# Mutating a nanobody against Lokiarchaeota ribosomal protein L18a

The target was 50S ribosomal protein L18a from Candidatus Lokiarchaeota archaeon.

Target sequence: MPKSEVKVFRVSGEYMKNFQKHVFSKEKRALKEEDAVEDVISEITSIGLLRRKVKITEVKELSKKEITDLFIMQLIEDQ

Starting nanobody, numbered sequentially along the chain: QVQLQESGGGLVQAGGSLRLSCAASERLSSIGLMGWFRQGPGKEREFAAAIIIKAGATYYADSVKGRFTISRDNDKNTVYLQMNSLKPDDTAVYYCAADKRNDGIYTLDPNAFDYWGQGTQVTVSS

In silico complex, binder last:
Amino acid sequence: MPKSEVKVFRVSGEYMKNFQKHVFSKEKRALKEEDAVEDVISEITSIGLLRRKVKITEVKELSKKEITDLFIMQLIEDQ
Amino acid sequence: QVQLQESGGGLVQAGGSLRLSCAASERLSSIGLMGWFRQGPGKEREFAAAIIIKAGATYYADSVKGRFTISRDNDKNTVYLQMNSLKPDDTAVYYCAADKRNDGIYTLDPNAFDYWGQGTQVTVSS
């Protein structure tokens, strides 16, 4: 069986909190795009925001050169 | 500390176009989000447009959507605001602003930005 490879996704979006618009872009390691999106939504909503209030505007699979998150770069280096 | 320098403001007739530039004193890759705010006569400073530098994601105030386009040129350490179909209500001092925070979440409120340019006047005549 082919091995599944962990990928890196950039998930970007927006939400309203306390009458202020917040915008975000987060990088997540995941096997599939939907897992990365769920991870980001769970992180954003852990601060008390309803899940339906989070709007995802873009999801992109990143090459190694495109990765900017230092924690992810460290995990890749440790492999 | 980031220094920001705006240029490109001026007087233009309604329906016209202008392009604002904001040059940063360091590489854009060290900046999380850059944006444009504007302050019209007798009004508070309000959000116009922003770009998350590393992601390229763009955001606009409803009042400028479809007419304004924010973009970046990493080689020139410069962010642009292309303003088309200008209206007298667009008359304002336009400020470039930067947020260097690296956590990937940004608030589109003036108080969230630590670095500001001097502002450039845009005047739209009827």

All structures and effects on binding here are a model's predictions, presumably reasonable guesses but not measurements.

## CDR3 along the target's strand

The first variant combined T107W and L108Y in CDR3. Thr107 had packed against the target's Gln20 and His22 and hydrogen-bonded to the latter, while Leu108 lay against target Lys21 and Val23, pairing backbones with Lys21. Relative to the starting design, the predicted interaction was much weaker. No reliable pose emerged. Two large aromatics may have crowded this stretch, though neither could be blamed individually.

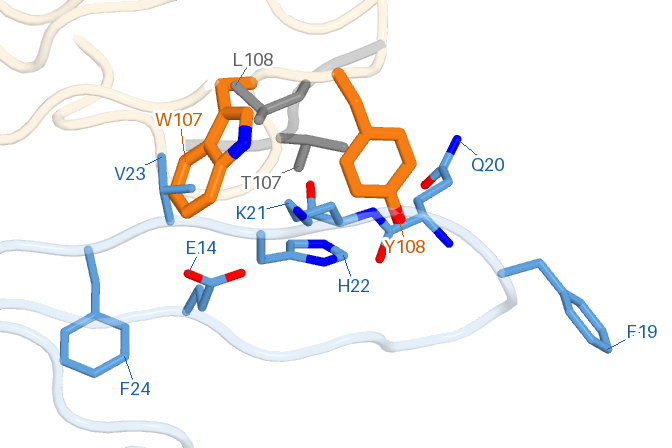
L108Y and T107W overlaid on the earlier pose near target Gln20 to Phe24, with old side chains gray, new ones orange and target residues blue. The close-ups each come from a single predicted structure, whose polar contacts are dashed; a bond that most other predictions lack is treated as absent in the text.

T107S removed just a methyl group from the threonine beside target Gln20 and His22. The model rated it a likely better binder than the start. Ser107 still packed on His22, but its hydrogen bond went to Gln20. An unbranched side chain may have positioned its hydroxyl more freely. This became the best design so far.

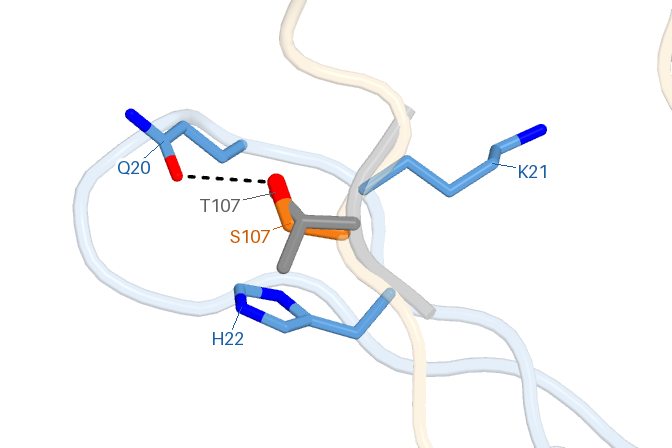
T107S with target Gln20, Lys21 and His22.

## CDR2 and the neighboring CDR3 contacts

K54R changed a CDR2 lysine that rested on Thr68, in a loop of the target. Predicted affinity was similar to that of the best design so far. Arginine made the same contact, as one might expect of another long, positive side chain, and Lys54 stayed.

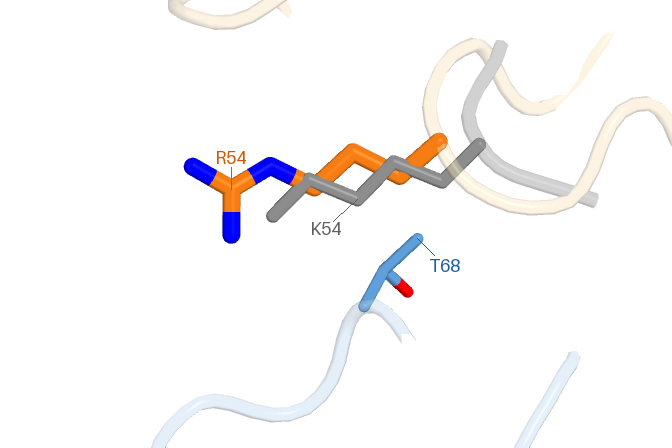
K54R with target Thr68.

Next came Y59K with L108V. Tyr59 in CDR2 had hydrogen-bonded to the backbone of target Gly13 and shared the target's Val23 with Leu108, which also contacted Lys21. Together the mutations greatly weakened the modelled interaction, and the binder could not be placed with confidence. Replacing a ring with a charge while shortening the leucine plausibly stripped hydrophobic cover from Val23, but the two effects were not separated.

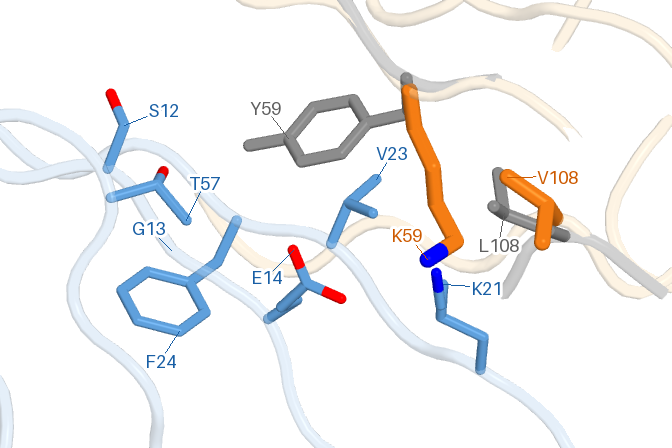
Y59K and L108V overlaid on the earlier pose near target Gly13, Lys21 and Val23.

Another variant paired Y59V, at that same tyrosine, with G104D in CDR3, where glycine made a backbone hydrogen bond with target Ser25. It was predicted to be a much poorer binder. Val59 still touched Val23 but had no hydroxyl to offer Gly13. Asp104 kept the backbone bond while bringing a negative charge near the target's Asp69. Elsewhere, binder Ile105 lost target Phe24 and binder Ser107 lost target His22, although binder Asp109 gained a hydrogen bond to Gln20. Both the missing Gly13 bond and charge repulsion could have contributed.

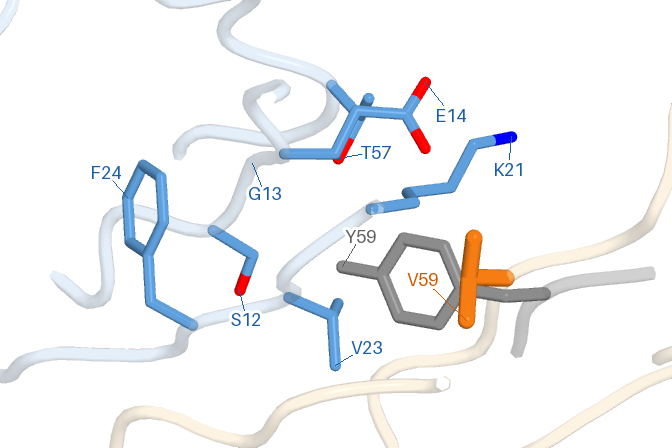
Y59V with the surrounding target residues, including Gly13, Glu14 and Val23.

Y106M and S107Y were then tried together in CDR3. Tyr106 had paired its backbone with target Val23, and Ser107 had contacted Gln20 and His22. Computed affinity was far lower than for the best design so far. The binder took a different pose, with Met106 packing and pairing backbones with target Ser25, and Tyr107 resting on target Tyr15. A ring at 107 may not have fitted the original arrangement, though the methionine could also have played a part.

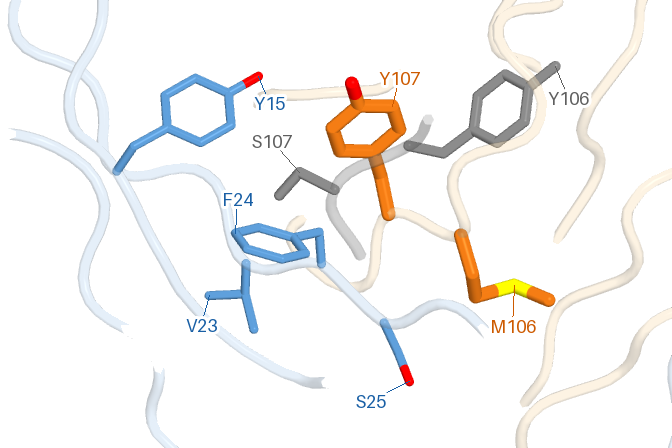
Y106M and S107Y near target Tyr15, Val23 and Ser25, with the old binder overlaid on the new pose.

G104D was also tested alone, replacing the glycine paired with target Ser25. It made the predicted interaction weaker. The backbone bond survived, but Asp104 again sat near target Asp69, and binder Ser107 again lost its packing on His22. Repulsion or the loss of glycine's flexibility could explain this. The drop was smaller than for the double mutant, suggesting that Y59V had added a cost of its own.

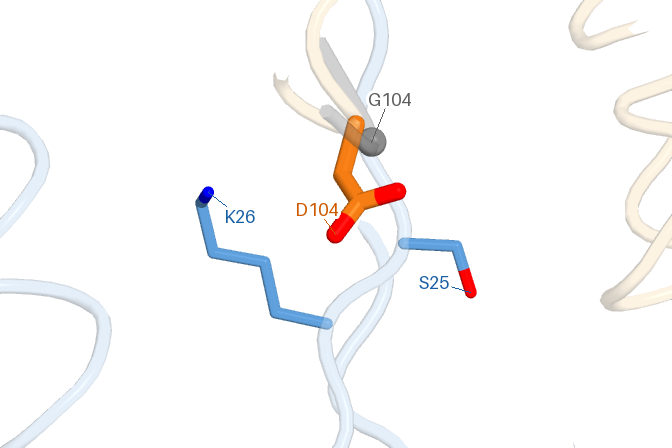
G104D with target Ser25 and Lys26.

I52W enlarged a CDR2 isoleucine that lay across target Val23, Phe24 and Ser25. The prediction was a much poorer binder. Tryptophan touched the same residues, and binder Ile105 picked up target His22, but binder Ala55 lost its packing on target Arg10 and Tyr59 lost its bond to Gly13. The bulky indole probably displaced the rest of CDR2. Only T107S had been carried forward up to this point.

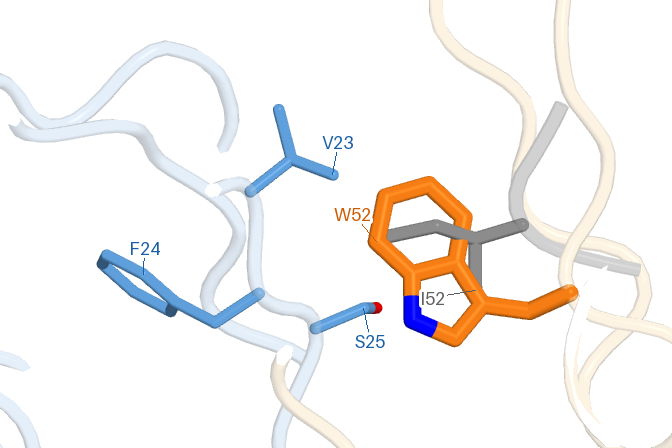
I52W with target Val23, Phe24 and Ser25.

## The contacts at Gln20 and Thr68

S107N put an amide in place of the CDR3 hydroxyl that bonded to target Gln20, beside His22. Predicted affinity was higher than for the best design so far. Asn107 retained the hydrogen bond and packed on both target residues. Its slightly longer side chain, able to donate and accept hydrogen bonds, seemed to suit this polar patch. Later variants were built on Asn107.

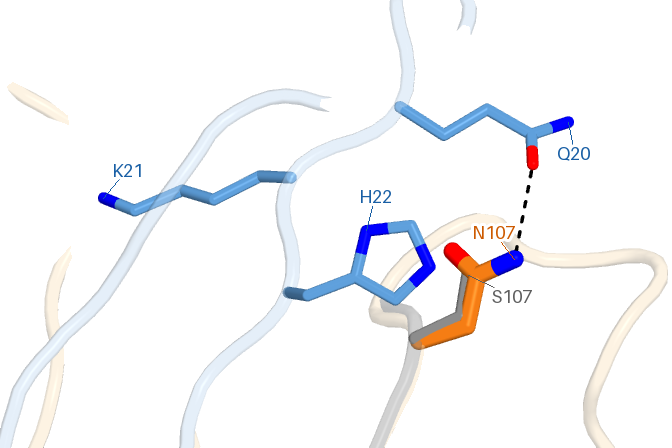
S107N with target Gln20, Lys21 and His22.

K54R was tried on this new background, where the lysine still rested on target Thr68. The modelled interaction was neither stronger nor weaker. This time arginine added a hydrogen bond to the Thr68 backbone, a reminder that an extra bond need not bring a gain, perhaps because it only replaces one to water. Lys54 was retained.

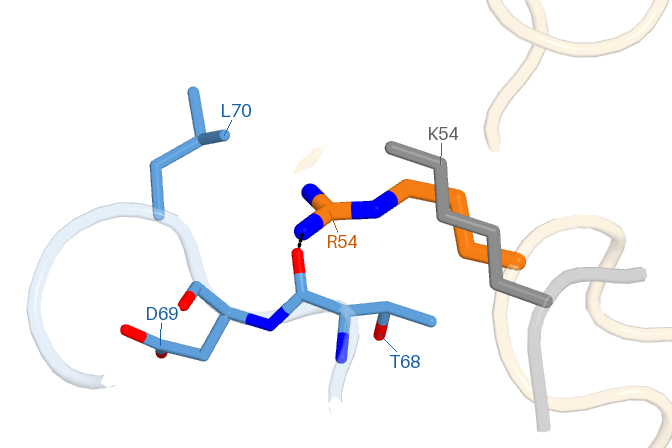
K54R with target Thr68, Asp69 and Leu70.

N107D turned the amide contacting target Gln20 and His22 into a carboxylate of nearly the same shape. It came out as a likely poorer binder. Asp107 touched only His22 and lost the Gln20 hydrogen bond, although binder Tyr106 gained packing on Val23. Aspartate cannot donate a hydrogen bond through its side chain and is costly to pull out of water, and either could explain why asparagine remained preferable.

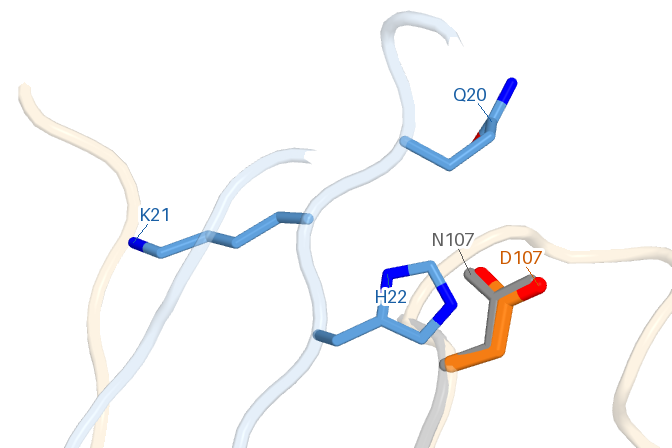
N107D with target Gln20, Lys21 and His22.

## CDR3 positions 105 to 109, and CDR1

L108G removed the side chain that packed on target Lys21 and Val23, at a position whose backbone also paired with Lys21. Predicted affinity fell far below that of the best design so far, and no dependable pose was found. Glycine can still form backbone bonds, so the likely losses were hydrophobic packing and loop stiffness. Unlike the earlier double mutants, this variant pointed to Leu108 alone.

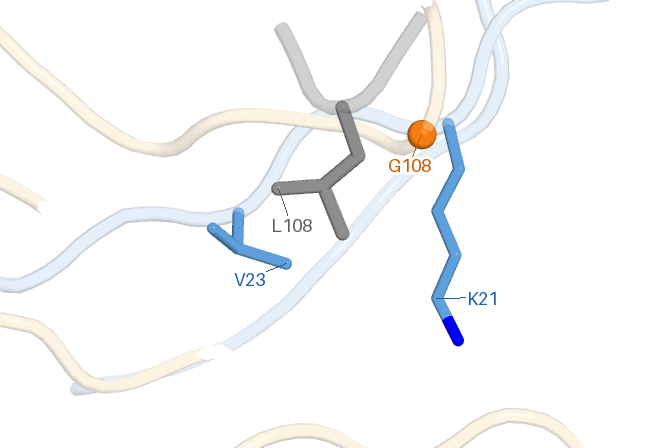
L108G overlaid on the earlier pose with target Lys21 and Val23.

Y106F took the hydroxyl off a CDR3 tyrosine whose steady contact was a backbone bond with target Val23. The computed interaction was essentially unchanged. Phe106 kept that bond, so the hydroxyl appeared dispensable, but the mutation was not adopted.

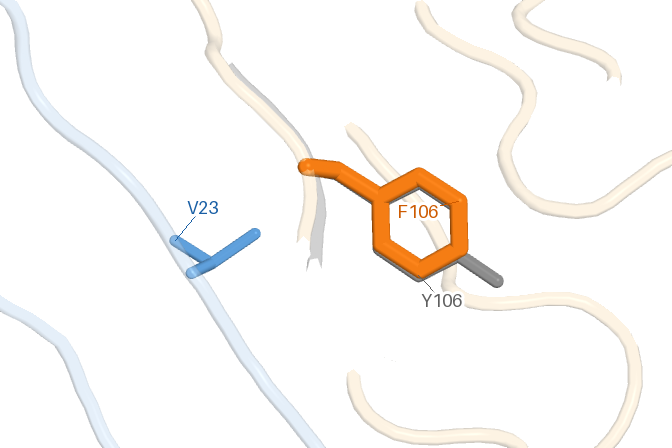
Y106F with target Val23.

Y106H put a smaller, more polar ring at the same position opposite target Val23. The model placed it on par with the best design so far. The backbone bond again persisted, suggesting that this position worked mainly through its main chain. Tyr106 stayed.

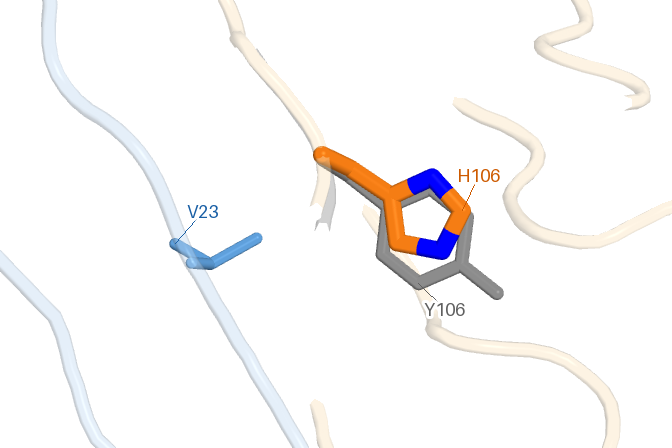
Y106H with target Val23.

Y106F was then combined with L33V, which shortened a CDR1 leucine that only grazed the target's Val23. Predicted affinity was lower. Phe106 held its backbone bond, while Val33 made no consistent target contact. Since Y106F alone had been neutral, L33V was the likely cause. So faint a contact hardly explained the loss, and Leu33 may also have supported the binding loops.

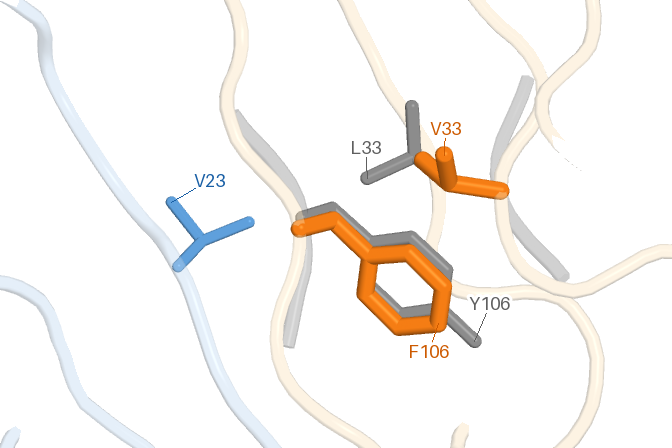
Y106F and L33V with target Val23.

D109E lengthened the CDR3 aspartate that packed on target Gln20. This neither strengthened nor weakened the predicted interaction. Glu109 still touched Gln20, while binder Asn107 stopped packing on it. The site apparently accepted either acid, and Asp109 was kept.

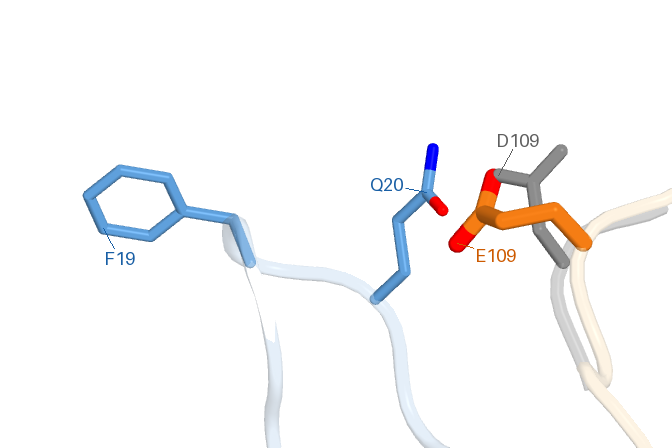
D109E with target Phe19 and Gln20.

I105S replaced a CDR3 isoleucine nestled among the target's strand residues Tyr15, Phe24 and Lys26 and its helical Ile44. The result was a much poorer predicted binder, with no trustworthy pose. A small polar side chain would leave this mostly hydrophobic pocket unfilled, so Ile105 was probably an anchor.

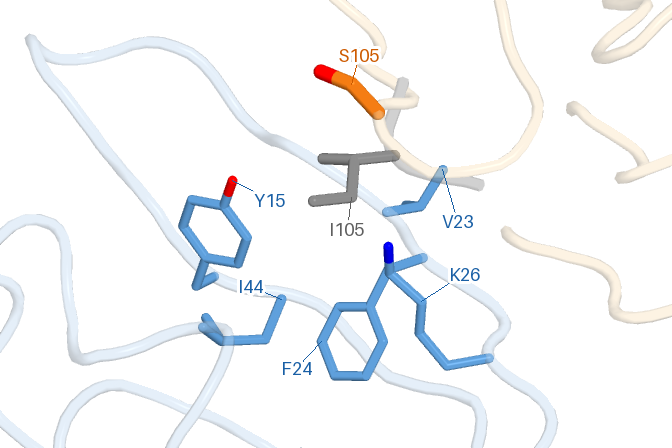
I105S overlaid on the earlier pose with target Tyr15, Val23, Phe24, Lys26 and Ile44.

## CDR2 and the area around Ser25

A55T and A57E were introduced together in CDR2. Ala55 had packed on target Arg10 and hydrogen-bonded to it through its backbone, while Ala57 only brushed target Ser12. Predicted affinity was higher than for the best design so far. Thr55 packed on Arg10 without the backbone bond, and Glu57 hydrogen-bonded to target Ser12 and Ser25, despite lying near the target's negative Glu58.

In CDR3, Tyr106 gained packing on Val23 and Asn107 gained a bond to His22. In CDR2, Ile52 lost contact with Phe24 and Ser25, and Tyr59 lost its Gly13 bond. A carboxylate bridging two serine hydroxyls could have outweighed those losses, but neither mutation was tested alone. Both were carried forward.

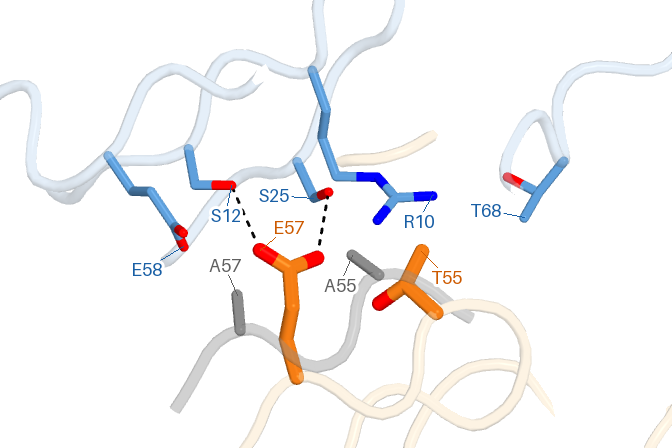
A55T and A57E with target Arg10, Ser12, Ser25, Glu58 and Thr68.

Y59N and G104E changed the tyrosine that still packed on target Val23 and the glycine paired with Ser25. They made the modelled interaction much weaker, leaving the binder's placement uncertain. Asparagine would offer Val23 little hydrophobic surface, and glutamate might meet the same repulsion from target Asp69 as aspartate had, though their shares of the loss were unknown.

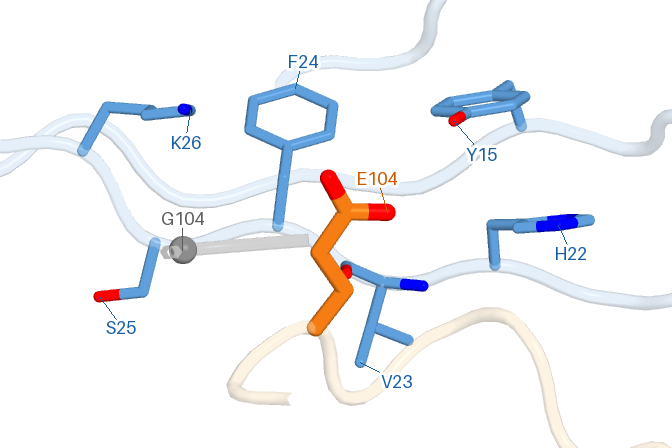
G104E overlaid on the earlier pose near target Phe24, Ser25 and Lys26.

## The whole interface

The best design overall carried A55T, A57E and T107N, the last reached by way of serine. It was predicted to bind far better than the start, with a confidently modelled interface.

Final sequence: QVQLQESGGGLVQAGGSLRLSCAASERLSSIGLMGWFRQGPGKEREFAAAIIIKTGETYYADSVKGRFTISRDNDKNTVYLQMNSLKPDDTAVYYCAADKRNDGIYNLDPNAFDYWGQGTQVTVSS

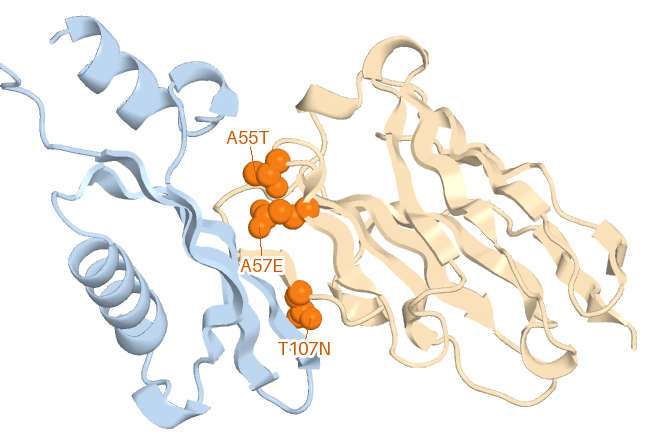
The final complex, with the target pale blue, the binder pale orange and side chains that differ from the start as orange spheres.

The predictions favored a CDR3 lying along the target's strand, with binder Gly104, Tyr106 and Leu108 pairing backbones with Ser25, Val23 and Lys21, and the backbone of Asp103 bonding to Lys26. Two hydrophobic side chains appeared essential: Ile105, finally set among target Tyr15, His22, Lys26 and Ile44, and Leu108 over Lys21 and Val23. Position 107 did best with a compact, neutral hydrogen-bonding residue facing Gln20 and His22, asparagine ahead of serine and serine ahead of threonine.

In CDR2, the model favored Thr55 with Glu57, facing the target's Arg10, Ser12 and Ser25. Tyr59 over Val23 looked worth keeping, although it was only ever changed alongside another mutation. There was more freedom at 54 (Lys or Arg), 106 (Tyr, Phe or His) and 109 (Asp or Glu).

The predictions argued against small residues at 105 or 108, an acid at 104 near target Asp69, aspartate at 107, tryptophan at 52 and, probably, shortening Leu33. Large aromatics at 107 also fared badly, though only in double mutants.